Scientist: A tryptophan sits on one helix of our target, a bacterial response regulatory domain-containing protein, facing a 73-residue minibinder.

The target sequence is: MSHVLVIDDDADVRWVISRAVQSDGHTVTEAADGQEGLRRFAEVPADLVITDILMPEREGIETIIELRRQRPDLPILAISGGSATTGREGLLESADLLGATRVLPKPFALEQLRAVVHGLLGGERA

The starting binder is: MSREFRRHFRRVLRRKLAAGADLPRQPKRVAIHVFRELAEDPEVDQDAYDRELARIWNMTPPQALRALRRVLQ

Modelled complex:
């Protein structure tokens, strides 16, 4: 059992992600934006952070940068949608340069999300 | 979808439509709201719950609208 922080400004998407993670036996802290996410992480550290990088665009990226500065080895799953400025490949490269451990492009199946979360928390590399 | 789960889903869906849910414009959001209510209902078969949630989540909005309209029939 692990603790997961889910950051997404879409309450319905956040609930679905949280439900999927909880159904696998993990606990969840939710946040509606990056600033709340960073505050809650400081209060209750997580073993994995799932964040949407398209919450006002710079806030999502800044959240990843700050989490990585605080915890260099923290698994971070970035969820990316279609981009107004770059294609899907550009978003994936940007998330990698910013220190996300994995990127999951939208649209995604819940099975994909659960598999990626399992891999990041399964500790195969830890 | 089991007949039992479908009956519970339909009941909640009908109540949300009566309360003003905009099924044509937001079929997946309406469905998610139904799932959120069913998660709190102790009478609902939770074994089928996560599979049905994933099925609706994986649909496009037009597919979800058609699926929900079939539930209402």
């Amino acid at each position: 059992m692990s603790h997961v922080l889910v950051i997404d400004d879409d309450a319905d998407v956040r609930w679905v992600i949280s439900r999927a993670v909880q159904s696998d036996g993990h606990t969840v802290t939710e946040a509606a934006d990056g600033q709340e996410g960073l505050r809650r992480f400081a209060e209750v550290p997580a073993d994995l952070v799932i964040t949407d990088i398209l919450m006002p665009e710079r806030e999502g990226i800044e959240t990843i940068i700050e989490l990585r500065r605080q915890r260099p080895d923290l698994p971070i799953l970035a969820i990316s949608g279609g981009s107004a400025t770059t294609g899907r490949e550009g978003l994936l490269e940007s998330a990698d340069l910013l220190g996300a451990t994995r990127v999951l492009p939208k649209p995604f199946a819940l099975e994909q999300l659960r598999a990626v979360v399992h891999g990041l928390l399964g500790g195969e590399r830890a | 979808m089991s007949r039992e789960f479908r009956r519970h889903f339909r009941r909640v869906l009908r109540r949300k439509l009566a309360a003003g849910a905009d099924l044509p414009r937001q079929p997946k959001r309406v469905a998610i709201h139904v799932f959120r209510e069913l998660a709190e209902d102790p009478e609902v078969d939770q074994d089928a719950y996560d599979r049905e949630l994933a099925r609706i989540w994986n649909m496009t909005p037009p597919q979800a609208l058609r699926a929900l309209r079939r539930v209402l029939q």

Colleague: All structures and outcomes here are computed, not measured. Each step is compared with the template, the best design so far.

Scientist: Binder Ile32, in helix 2, rests against target Asp12, Trp15 and Val16. How does I32L compare?

Colleague: It is predicted to bind more weakly. Leucine keeps Asp12 and Val16, but both it and binder Phe35 lose Trp15. Moving the side chain's branch probably disturbs the fit around that ring.

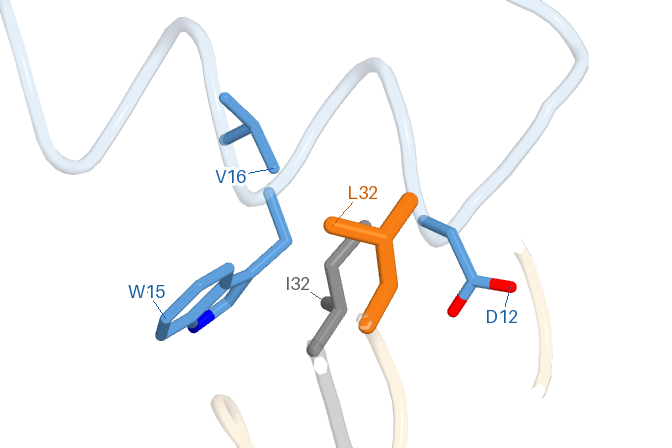
I32L beside target Asp12, Trp15 and Val16, with the old side chain gray, the new one orange and target residues blue. Only one of the repeated predictions is pictured each time, with dashes for its possible hydrogen bonds; a bond that most other predictions lack is treated as absent in the text.

Scientist: Binder Arg29, also in helix 2, forms salt bridges with target Asp10 and Asp12. What's the verdict on R29H?

Colleague: Unfavorable, with weaker predicted binding. Histidine hydrogen-bonds to Asp12, but both salt bridges go. Being shorter and mostly neutral, it likely suits this acidic patch less well.

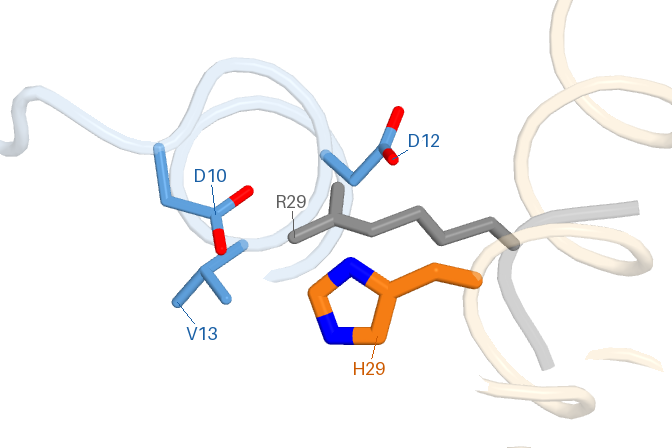
R29H with target Asp10, Asp12 and Val13.

Scientist: Binder Phe35 touches target Trp15. Binder Trp57, in helix 3, lies against target Val13, Val16, Phe108 and Leu110, and hydrogen-bonds to Phe108's backbone. Will F35L/W57F engage the target more strongly?

Colleague: No, far less strongly in the prediction, and no reliable bound arrangement emerges. Shrinking two aromatics may remove too much nonpolar surface, though I can't divide the blame.

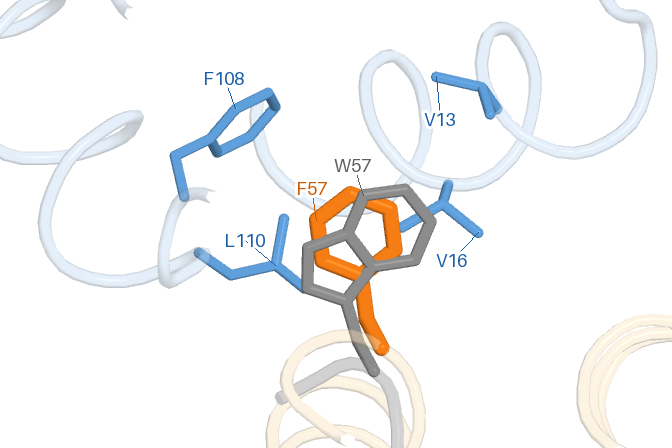
W57F, one of the paired substitutions, with target Val13, Val16, Phe108 and Leu110.

Scientist: F35M/A54L changes that same Phe35 and binder Ala54, which meets target Leu110 from helix 3. Up, down or flat?

Colleague: Predicted binding goes sharply down, again without a trustworthy placement. Methionine may miss the ring's packing, or leucine may crowd the interface.

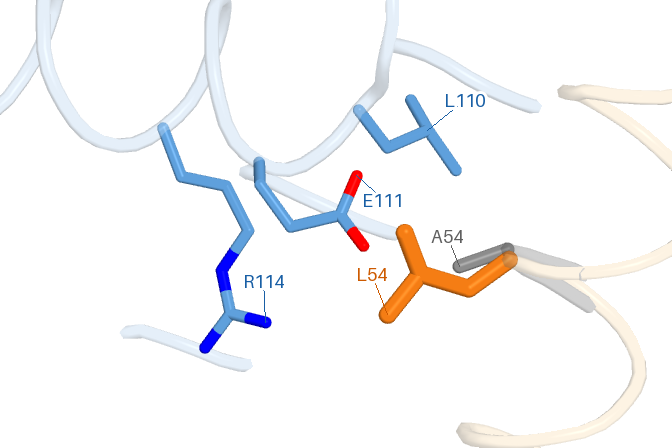
A54L with target Leu110, Glu111 and Arg114.

Scientist: Binder Asn58, in helix 3, touches target Ala109 and hydrogen-bonds to Glu111 and the Leu110 backbone. True or false: N58M would outperform the template.

Colleague: False, it is expected to underperform. Methionine meets target Phe108 and Ala109 but makes neither hydrogen bond. A long greasy chain may sit poorly beside those polar groups.

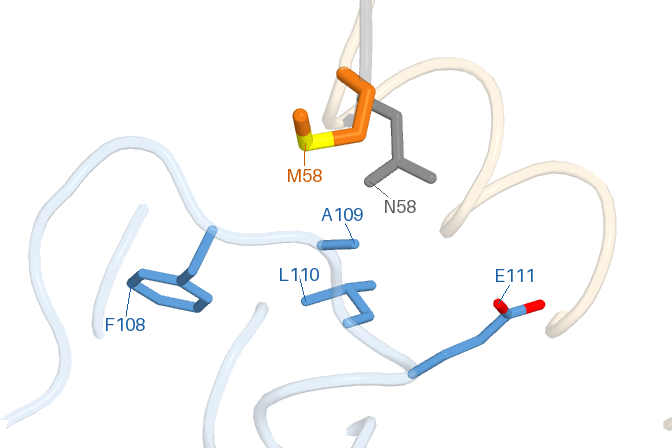
N58M with target Phe108, Ala109, Leu110 and Glu111.

Scientist: Back to binder Trp57, with its nonpolar neighbors and backbone hydrogen bond. Would W57F alone bind less well?

Colleague: Yes, less well, as modelled. Phenylalanine retains target Val16, Phe108 and Leu110 but loses Val13 and the hydrogen bond. Tryptophan's larger ring and its NH group probably both help.

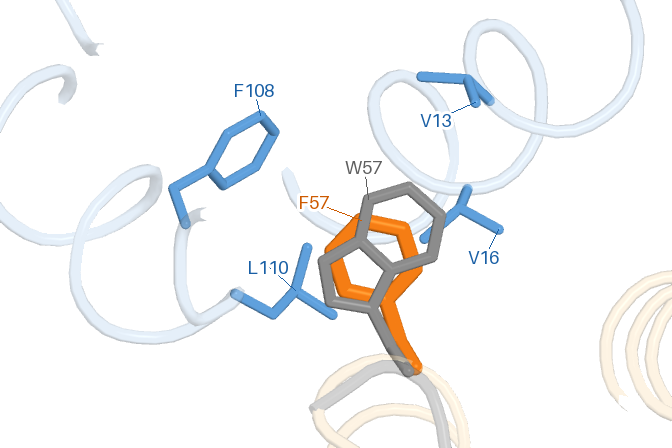
W57F with target Val13, Val16, Phe108 and Leu110.

Scientist: N58L again replaces the binder asparagine that bonds to target Leu110 and Glu111. How does it compare?

Colleague: It is computed to bind more weakly. Leucine touches only target Ala109, while binder Phe35 and Leu53 lose target Trp15. Bulk here may nudge the whole binder out of place.

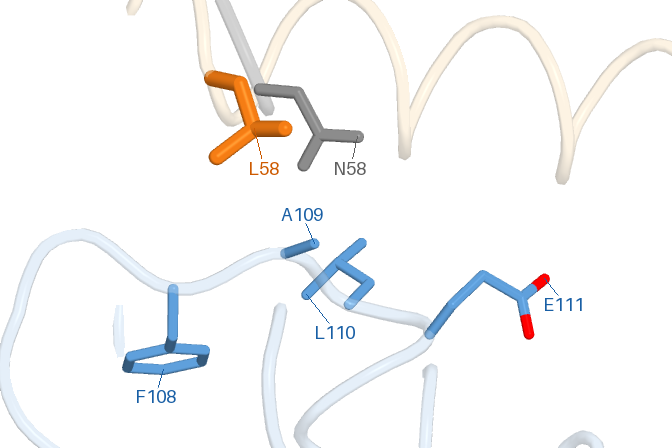
N58L with target Phe108, Ala109, Leu110 and Glu111.

Scientist: Y49L/N58A changes that asparagine along with binder Tyr49, which leans from helix 3 onto target Trp15 and Arg19. The verdict?

Colleague: Favorable, with much stronger predicted binding, so this becomes the template. Leu49 only grazes Arg19, and Ala58 has no lasting contact. Elsewhere, binder Ala39 gains Trp15, Leu53 gains target Val16, and Gln46 gains a hydrogen bond with Arg19. Smaller side chains may let the helices settle closer, but this step can't credit either substitution alone.

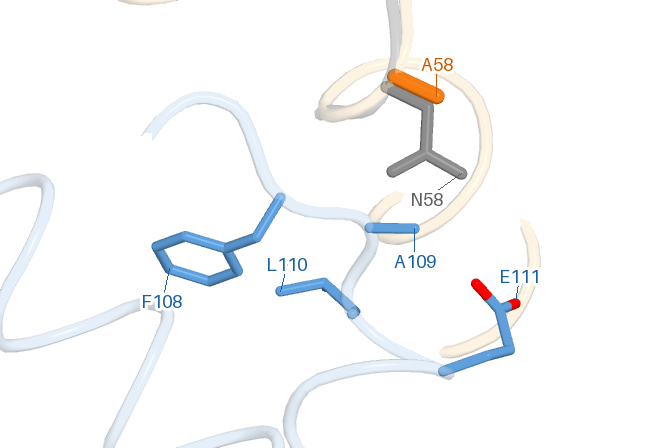
N58A with target Phe108, Ala109, Leu110 and Glu111.

Scientist: Binder Gln26 sits in a loop, with no stable target contact. Will Q26M strengthen binding?

Colleague: No, predicted binding is about the same. Methionine finds no partner either, which probably explains it. The template keeps Gln26.

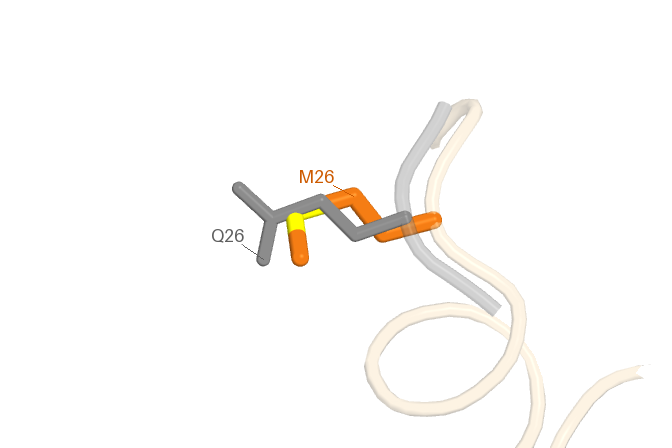
Q26M, with no target residue close enough to show.

Scientist: Binder Arg36, in helix 2, forms a salt bridge with target Asp12 and touches Trp15, while binder Ala54 meets target Leu110. Is R36E/A54V up, down or flat?

Colleague: Flat in the prediction, so the template stays. Glu36 keeps Trp15 but puts a negative charge near Asp12, and Val54 keeps Leu110. The salt bridge may be dispensable, or valine may offset its loss.

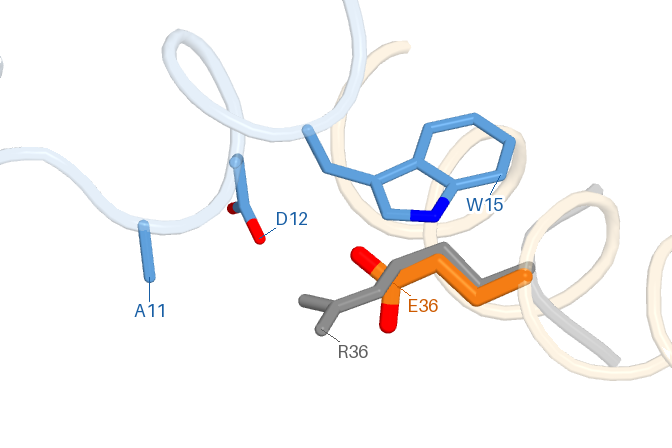
R36E with target Ala11, Asp12 and Trp15.

Scientist: Binder Pro24 is another loop residue without a steady contact. True or false: P24E would outperform the template.

Colleague: True, it is predicted to, and Glu24 joins the template. It has no stable target contact either, so contacts don't explain the gain. An effect on the loop's shape or the binder's charge is possible.

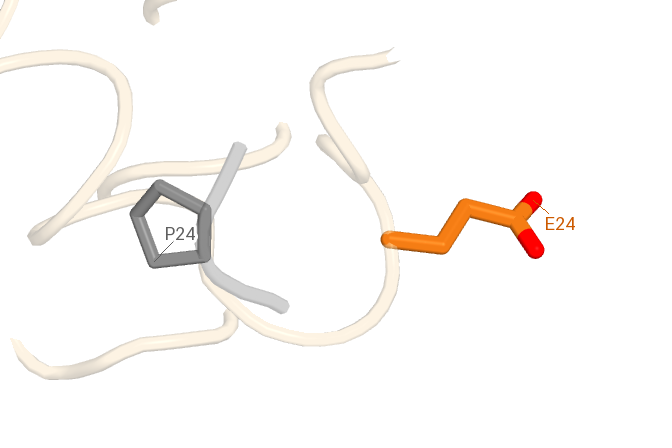
P24E, with the old binder laid onto the new pose and no target residue near enough to show.

Scientist: Binder Leu49 just brushes target Arg19. Would restoring tyrosine, L49Y, bind less well?

Colleague: Yes, far less well by prediction. Tyrosine rests on Arg19, but binder Ala39 loses target Trp15, and Leu53 loses target Val16 and Leu110. The ring seems to prop the surfaces apart. Since Ala58 is still present, this shows that Leu49 matters in its own right.

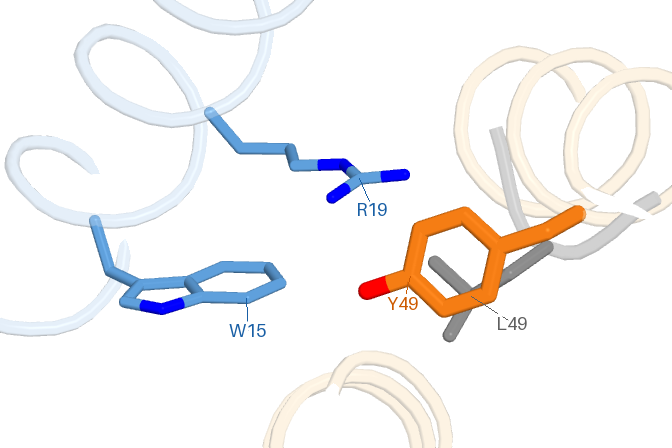
L49Y with target Trp15 and Arg19.

Scientist: Binder Phe35 contacts target Trp15, and binder Asp50, in helix 3, forms a salt bridge with target Arg19. How does F35L/D50K compare?

Colleague: It is expected to bind more weakly. Leu35 scarcely reaches Trp15, and Lys50 trades the salt bridge for target Ser23, ending up near the target's positive Arg114. Binder Ile32 picks up Trp15, but Ala39 loses it and Ala54 loses target Leu110. Thinner packing, charge repulsion or both could be responsible.

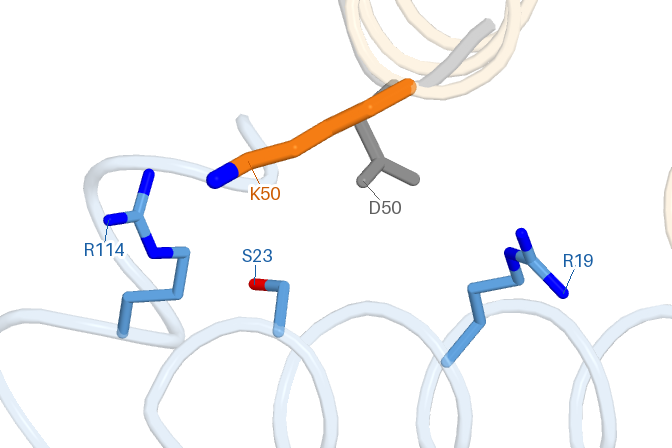
D50K with target Arg19, Ser23 and Arg114.

Scientist: Binder Ala39, in helix 2, touches target Trp15. Binder Leu53, in helix 3, spans target Trp15, Val16 and Leu110. What's the verdict on A39V/L53A?

Colleague: Unfavorable, with much weaker predicted binding. Val39 still meets Trp15, but Ala53 holds no target contact. A hollow in the nonpolar patch is a likely cause, though crowding by valine could contribute.

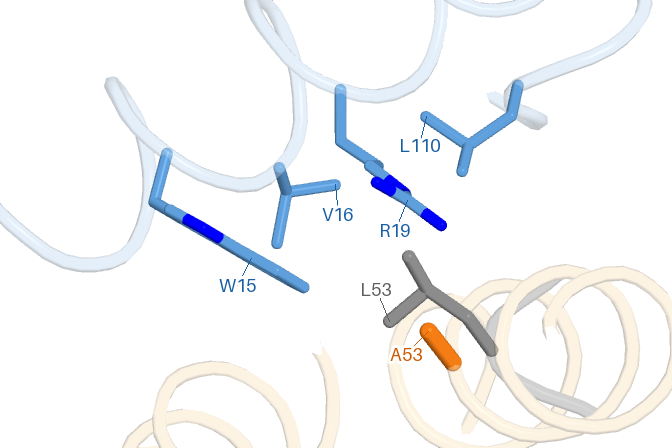
L53A with target Trp15, Val16, Arg19 and Leu110.

Scientist: Return to binder Arg36, paired with target Asp12 and lying against Trp15. Will R36Y engage more strongly?

Colleague: No, far less strongly, as computed. Tyrosine keeps Trp15 and hydrogen-bonds to Asp12 and target Ala11's backbone, so the contacts don't explain such a drop. Glutamate was tolerated alongside Val54, which suggests the rigid ring may be more troublesome than the lost charge.

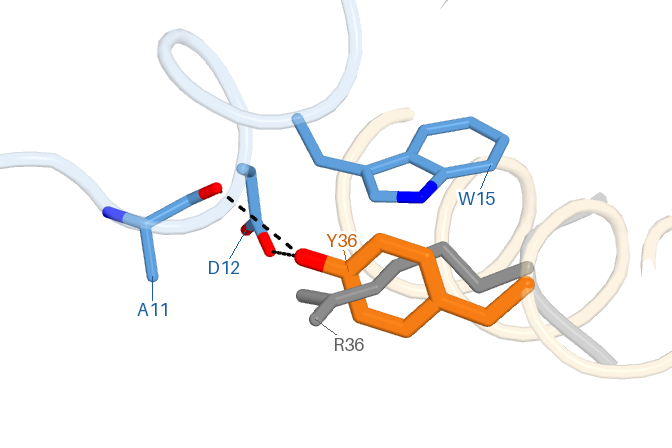
R36Y with target Ala11, Asp12 and Trp15.

Scientist: E24P/L49Y reverts binder Glu24, which has no steady contact, and Leu49, which skims target Arg19. Up, down or flat?

Colleague: Far down in the prediction. Pro24 stays clear of the target, and Tyr49 meets Trp15 and Arg19. Binder Ala39 and Leu53 lose the same contacts as with L49Y alone, again suggesting that tyrosine obstructs closer packing.

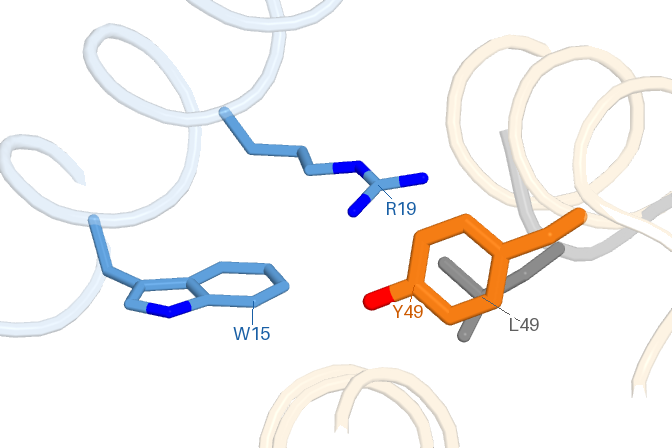
L49Y, here paired with E24P, beside target Trp15 and Arg19.

Scientist: Which design comes out best overall?

Colleague: The one carrying P24E/Y49L/N58A, predicted to bind far better than the start, with a confidently modelled interface.

Its sequence is: MSREFRRHFRRVLRRKLAAGADLERQPKRVAIHVFRELAEDPEVDQDALDRELARIWAMTPPQALRALRRVLQ

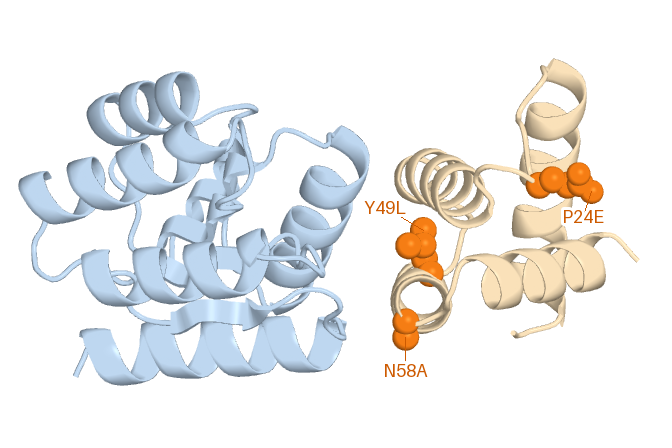
The final complex, with the target pale blue, the binder pale orange and side chains that differ from the start as orange spheres.

Scientist: So what does this target want from a binder?

Colleague: The predictions favor close nonpolar packing around target Trp15, Val16 and Leu110. On the binder, that means isoleucine at 32 and tryptophan at 57, which also bonds to target Phe108's backbone. Phe35, Ala39, Leu53 and a small residue at 54 complete the patch, although they were changed only in pairs.

Around it, they favor complementary polar groups: binder Arg29, His33 and Arg36 facing target Asp12, and binder Gln46 and Asp50 facing target Arg19. Leucine at 49 and alanine at 58 suit the edges, and glutamate at 24 helps for unclear reasons. They disfavor tyrosine at 36 or 49, large greasy side chains at 58, and probably a positive charge at 50. At the edges, leaving room for the central residues appears to matter more than adding contacts.